Q: What chemical problem does this site on the DUF2630 family protein from the Terrabacteria group pose for a minibinder? Here are the sequences.

Target: MTETTTLEKIRKLAERRQALWSKAPALTIAERADIVRLTTELEGLWEQHRTELARSQASRRGTRTGPPPSRGRSAA

Starting binder: SLSRKERIKELKKIAVRYRDLALEFIRKNGITSAEERALYYKHIFDRGMLEFFSEDGGADPEMRENFAEFWEKLIQ

Backbone model:
Amino acid sequence: MTETTTLEKIRKLAERRQALWSKAPALTIAERADIVRLTTELEGLWEQHRTELARSQASRRGTRTGPPPSRGRSAA
Amino acid sequence: SLSRKERIKELKKIAVRYRDLALEFIRKNGITSAEERALYYKHIFDRGMLEFFSEDGGADPEMRENFAEFWEKLIQ
Repeated sequence: MTETTTLEKIRKLAERRQALWSKAPALTIAERADIVRLTTELEGLWEQHRTELARSQASRRGTRTGPPPSRGRSAA
Repeated sequence: SLSRKERIKELKKIAVRYRDLALEFIRKNGITSAEERALYYKHIFDRGMLEFFSEDGGADPEMRENFAEFWEKLIQ
């Protein structure tokens, strides 16, 4: 079973939100509520994506053979 | 109770602040894909549009144009 990536979820919801915005000023109350809901959901997905990017970067550091940098010292 | 001129000025200040935050997010997380950057910029500007226009049932056309102009600059 193939899982949808966070970025793919973002792409789909952003497309849906854009389609609703293109109907302005003819938006119904329900459609405006959908824009609010999609915006909240997209905010959460971007936070999730940020966390995944940070974990990926930390994982790359963890696979290096060098010692961790010391606080207050030049690591370069 | 803000005048229209003052609302436009405030909206532009908010847009600049969001642009700076979006650039920092993109730079900090190593986002290099043009598609991913465009998706994030669009989300941030749509968030700002929704935050500023959520109460009046729709965006002022002039203010929507202002956001669209900033959005175009950010994705270039």

A: The site is largely helical and mixes greasy side chains with charged ones. A binder has to cover the target's W21 and W46 while accommodating its R11, R17, R32, R50 and E43. The starting design approaches mainly with its second helix, helped by its first. All structures and binding changes here are a computer's predictions, not measurements.

Q: What happens with L39F, in the binder's second helix?

A: It is strongly disfavored by the calculation. L39 rests against the target's R11 and W46, and with phenylalanine the binder has no reliable placement. The larger, rigid ring may fit that space badly. The starting sequence remains the working design.

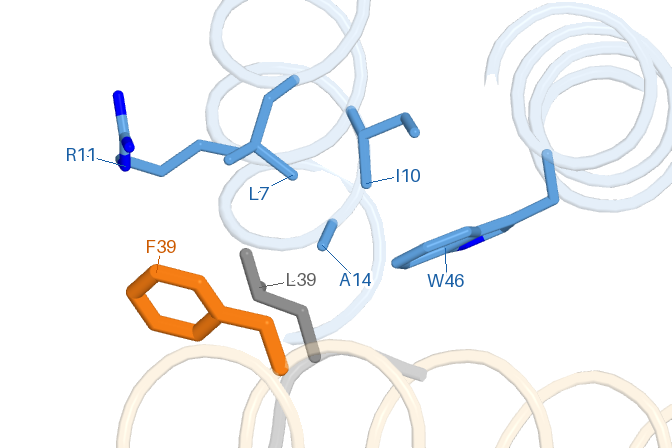
L39F is overlaid on the earlier pose near target L7, I10, R11, A14 and W46, with the old side chain gray, the new one orange and the target's residues blue. Throughout, dashed lines are the polar contacts of just the one model drawn; the description keeps to bonds found in a majority of the models.

Q: And H43Y+D46K+G57I?

A: This variant is a far poorer predicted binder and is set aside. In the second helix, H43 hydrogen-bonds to target R17 and lies against target L42, E43 and W46, while D46 forms a salt bridge with that same arginine. Loop residue G57 only grazes target R32. Lysine could repel R17 and tyrosine could crowd its neighbors, but the variant's pose is uncertain and no swap is isolated.

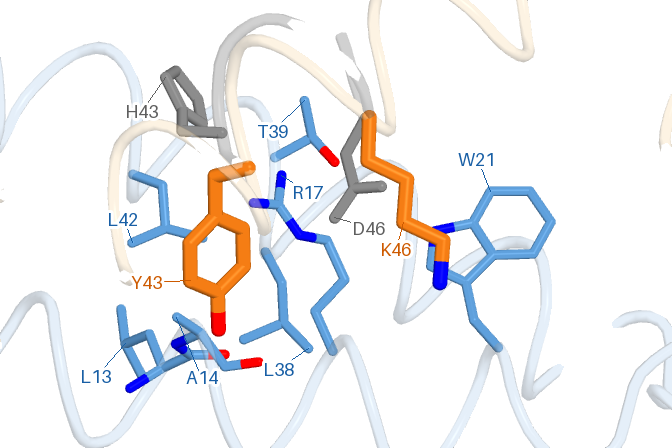
H43Y and D46K are overlaid on the earlier pose, among target residues including R17, W21, T39 and L42.

Q: How does N29Y+Y40S+D46I fare?

A: It is predicted to diminish binding greatly. N29, in the first helix, meets target R50 and Q57, Y40 covers target W46, and D46 pairs with target R17. Losing both an aromatic surface and a charge pair is a plausible cause, though no dependable pose emerges to show new contacts.

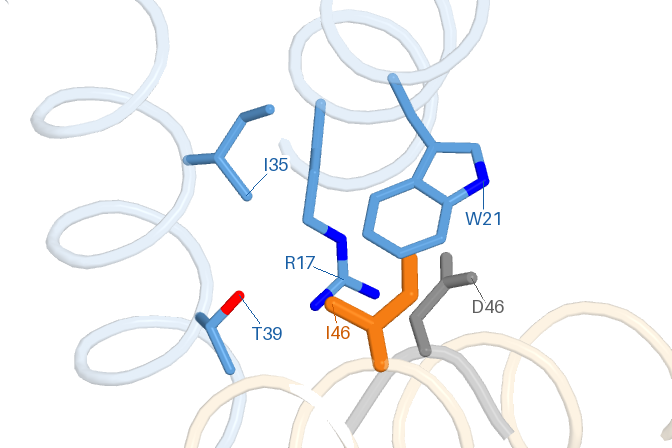
D46I appears with target R17, W21, I35 and T39.

Q: What about G58I, in a binder loop?

A: The modelled interface improves. Glycine only brushes target R32, whereas isoleucine reaches target W21. A branched hydrocarbon suits the broad indole ring, so the gain probably comes from burying nonpolar surface. G58I enters the working design.

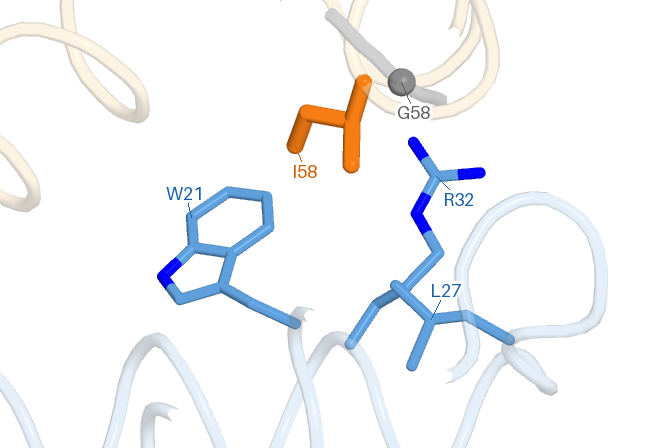
G58I is shown with target W21, L27 and R32.

Q: What does E55D do in the second helix?

A: Predicted binding is essentially unchanged. Glutamate lies against target R32, and the shorter aspartate trades that for a hydrogen bond to it involving the backbone. The arrangements seem comparable, and E55 stays.

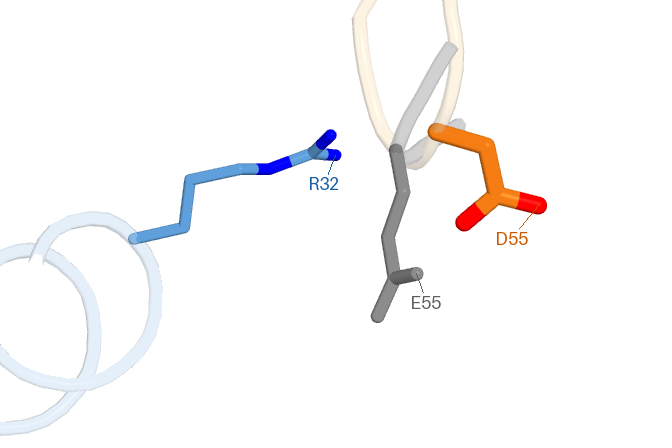
E55D is shown beside target R32.

Q: And E35Y, toward the other end of that helix?

A: It is predicted to be harmless, without being helpful. E35 makes a salt bridge with target R11, which tyrosine scarcely reaches. That pair may be worth little, as often happens when water competes for charges. The working design keeps E35.

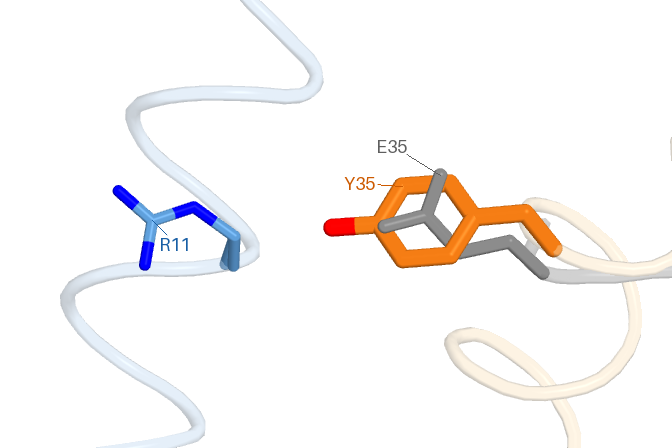
E35Y is drawn next to target R11.

Q: How does R47S compare?

A: The modelled interface deteriorates. R47, in the second helix, leans on target E43 and forms a salt bridge with it. Serine, short and neutral, only skims target R17, T39 and E43. Reach and positive charge appear useful here, and R47 remains.

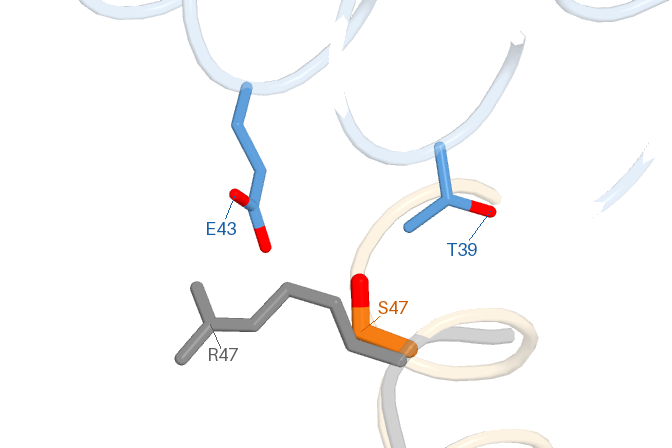
R47S appears with target T39 and E43.

Q: What comes of K9E+Y40M+D46S?

A: The calculation heavily disfavors it. Binder position 9, in the first helix, has no lasting target contact either way, and M40 still covers target W46. In the working design, D46 has a salt bridge to target R17 and both touches and hydrogen-bonds to target W21. Serine touches and hydrogen-bonds to R17 but gives up the rest. Binder K42 also loses its hydrogen bond to target Q18, while L39 gains contact with target I10. The losses at binder position 46 are a likely contributor, though the swaps cannot be separated.

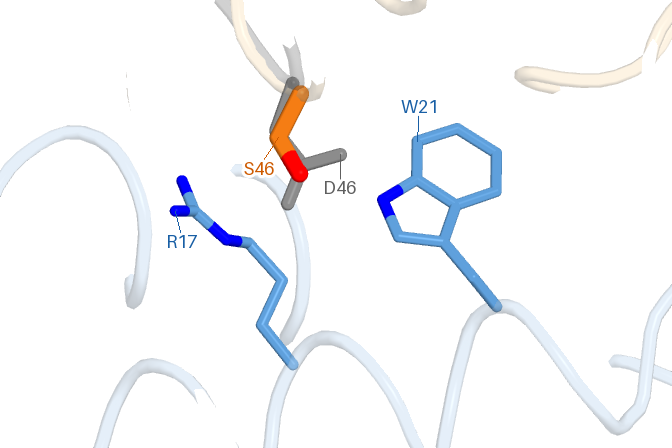
D46S is shown with target R17 and W21.

Q: What about F25T+D46G+E55N?

A: It is predicted to be very harmful, and no convincing bound arrangement is found. The swaps alter residues that meet the target at separate places: first-helix F25 at R50, D46 at R17 and W21, and E55 at R32. Glycine may also loosen the second helix, but the blame cannot be assigned.

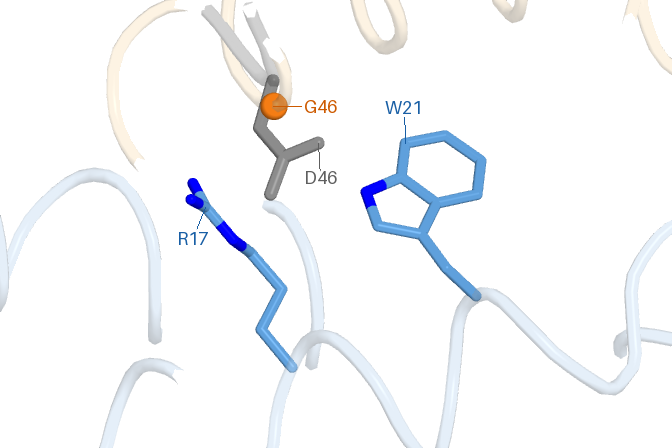
D46G is drawn beside target R17 and W21.

Q: And L39Y+L50E+E55A?

A: Predicted binding falls sharply, so the working design still carries only G58I. Before the swaps, L39 touches target R11 and W46, L50 sits on target W21, V36 and T39, and E55 meets target R32. Afterward the pose is too uncertain to read. An aromatic ring at binder position 39 is one suspect, and a charge against a mostly nonpolar patch is another.

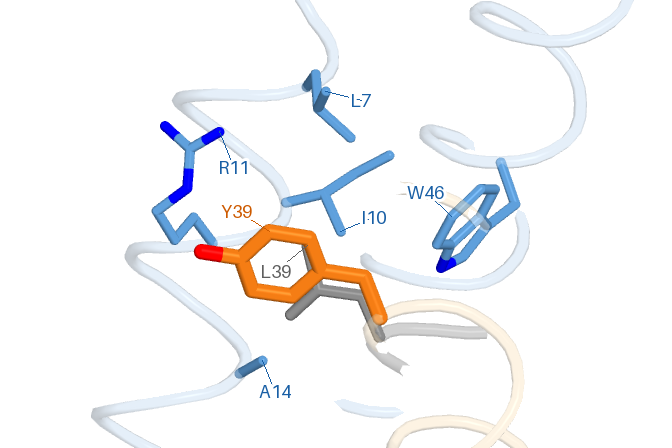
L39Y is overlaid on the earlier pose near target L7, I10, R11, A14 and W46.

Q: What does D46H+R47K+F53E do, all within the second helix?

A: This variant is a better predicted binder. H46 gives up the salt bridge but hydrogen-bonds to target R17 and stays against both R17 and W21. K47 preserves the salt bridge to target E43. F53 has no consistent partner, whereas E53 forms a salt bridge with target R32.

Elsewhere, binder P61 meets target P25, and binder R64 comes near the like-charged target R32. The K42 hydrogen bond to target Q18 and the I58 contact with target W21 disappear. The new charge pair may drive the gain, but no variant tests it alone. All three swaps are carried forward.

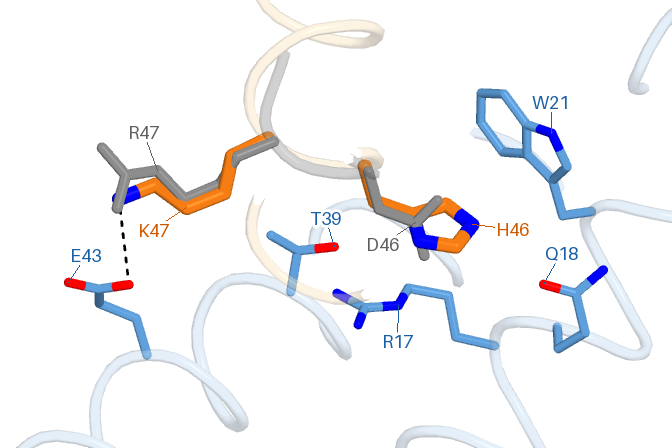
D46H and R47K appear with target R17, Q18, W21, T39 and E43.

Q: How about K42Q, in the same helix?

A: It is predicted to boost binding. Lysine now only brushes target R17 and Q18, while glutamine hydrogen-bonds to Q18. A neutral amide plausibly suits this spot better than a positive charge beside an arginine. In the binder's third helix, R64 gains a hydrogen bond to the backbone of target P25 and E65 settles against that proline, although L39 loses contact with target R11. K42Q joins the working design.

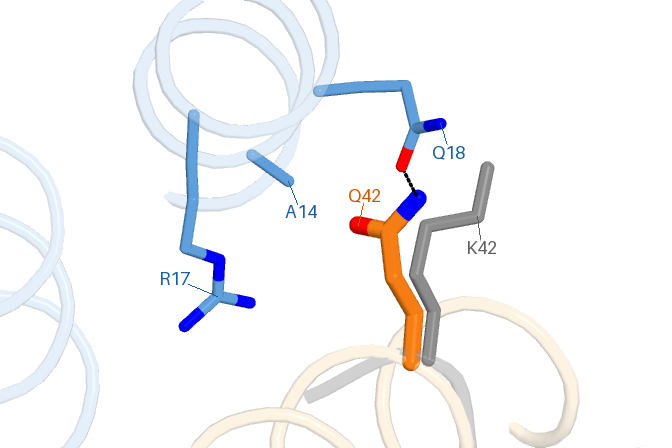
K42Q is shown with target A14, R17 and Q18.

Q: What happens with I31T, in the loop between the binder's first two helices?

A: The modelled interface deteriorates badly. I31 only grazes target W46 and L53, and threonine makes no persistent contact. Packing also lapses between binder E35 and target R11, and between binder E65 and target P25. These small changes do not explain so large a drop; perhaps isoleucine supports the binder's own fold.

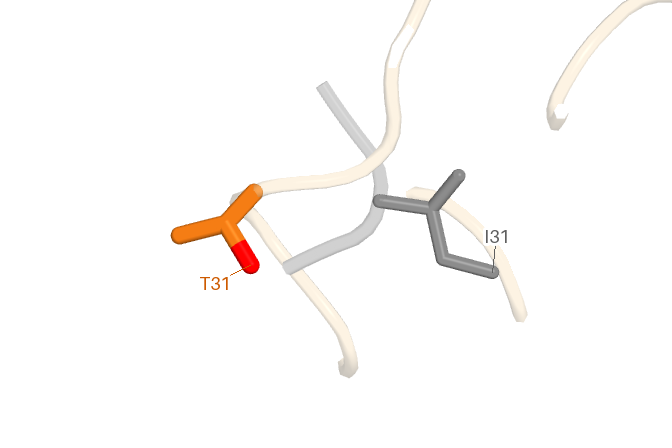
I31T is shown with the old binder laid onto the new pose and no target residue near enough to draw.

Q: And F45I, in the second helix?

A: It makes a much poorer predicted binder. F45 lies against target W21, and isoleucine has no steady hold on the target. Binder E53 loses its salt bridge to target R32, E35 stops packing against target R11, and R64 moves its hydrogen bond from the backbone of target P25 to that of W21. The ring seems to help seat the wider interface, and F45 stays.

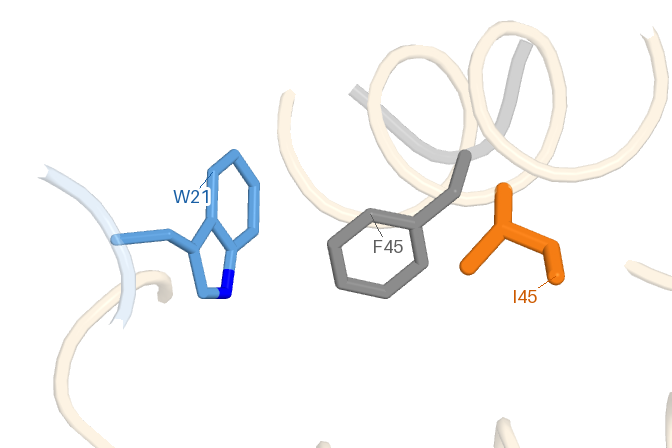
F45I is drawn beside target W21.

Q: What does E65W do in the third helix?

A: The calculation is indifferent to it. Both side chains rest on target P25, so the larger ring apparently adds nothing useful. E65 is retained.

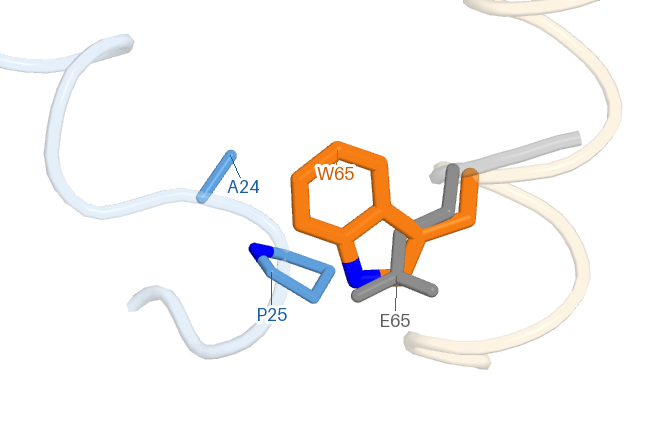
E65W appears with target A24 and P25.

Q: How does M49W fare in the second helix?

A: Predicted binding stays about level. Either residue touches target W21. Binder Q42 gains packing against target Q18, E35 loses it against target R11, and R64 moves away from both target L27 and the like-charged R32. Gains and losses may cancel, and M49 stays.

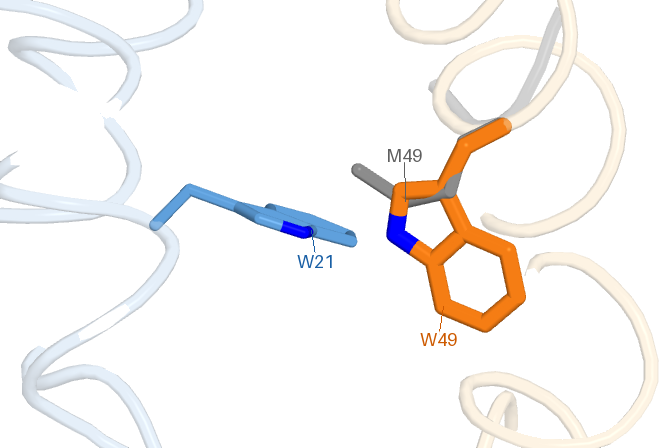
M49W is shown next to target W21.

Q: What about F25H?

A: The swap is predicted to be neutral. Histidine lies against target R50 as phenylalanine does, suggesting that either flat ring serves. Binder E35 loses its packing against target R11 at no evident cost. The working design keeps F25.

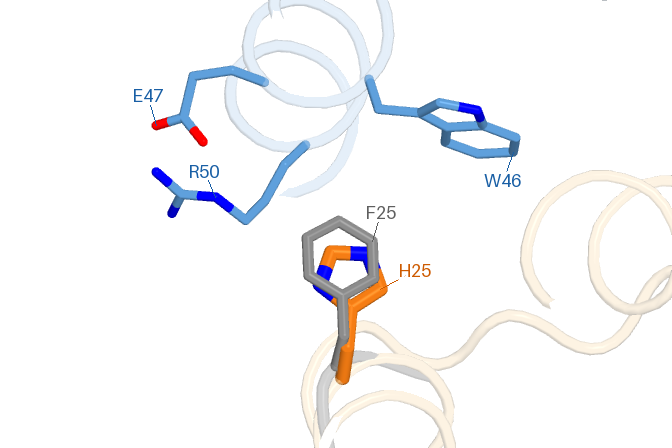
F25H appears with target W46, E47 and R50.

Q: And L39F on the present working design?

A: It is disfavored by the calculation, though less severely than in the starting design. Leucine touches target W46, whereas phenylalanine meets target R11 and A14 instead. Binder E35 loses packing against R11, and binder R64 loses its hydrogen bond to the backbone of target P25. The ring apparently cannot take leucine's place against the tryptophan, so L39 remains.

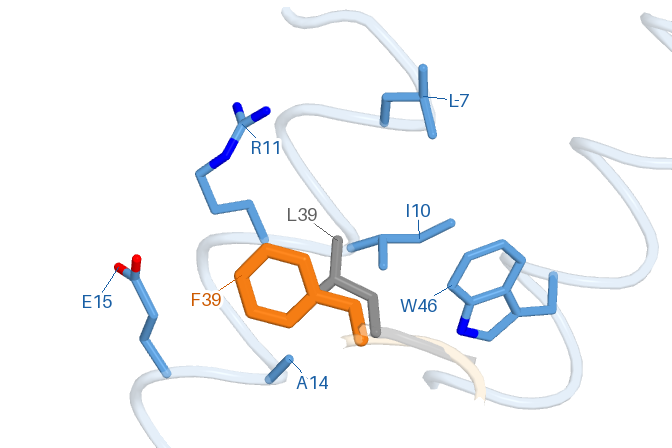
L39F is shown with target L7, I10, R11, A14, E15 and W46.

Q: Which design comes out best overall?

A: The one carrying K42Q+D46H+R47K+F53E+G58I. It is a far better predicted binder than the start, and its interface is modelled with confidence.

Final binder: SLSRKERIKELKKIAVRYRDLALEFIRKNGITSAEERALYYQHIFHKGMLEFESEDGIADPEMRENFAEFWEKLIQ

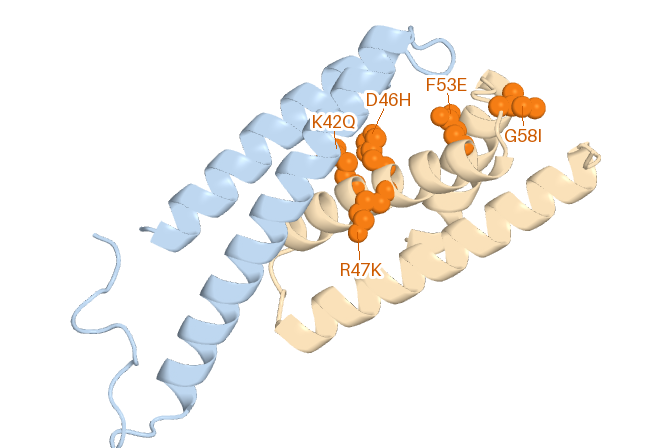
The whole final complex has the target in pale blue and the binder in pale orange, with side chains that differ from the start as orange spheres.

Q: What does this target want from a binder?

A: The predictions favor well-fitted cover for its tryptophans: binder L39, Y40 and H43 on target W46, and binder F45, H46 and M49 on target W21. Leucine is preferred to phenylalanine at binder position 39, and phenylalanine to isoleucine at 45. Nonpolar L50 covers target V36 and T39, while P61, R64 and E65 gather around target P25. In the binder's loops, isoleucine is favored at 31 and 58, though the final contacts explain neither.

Around that core, the predictions favor matched polar partners: an amide at binder position 42 for target Q18, a long positive side chain at 47 for target E43, and hydrogen-bonding residues at 43 and 46 for target R17. An acid at 53 complements target R32, although the evidence for positions 43, 46 and 53 comes only from combined swaps. Binder positions 25, 35, 49, 55 and 65 tolerate the alternatives tried. The changes to avoid are an aromatic ring at 39, a small polar residue at 31 or 47, loss of the ring at 45 and, more tentatively, a charge at 50 or a residue at 46 that cannot engage both R17 and W21 on the target.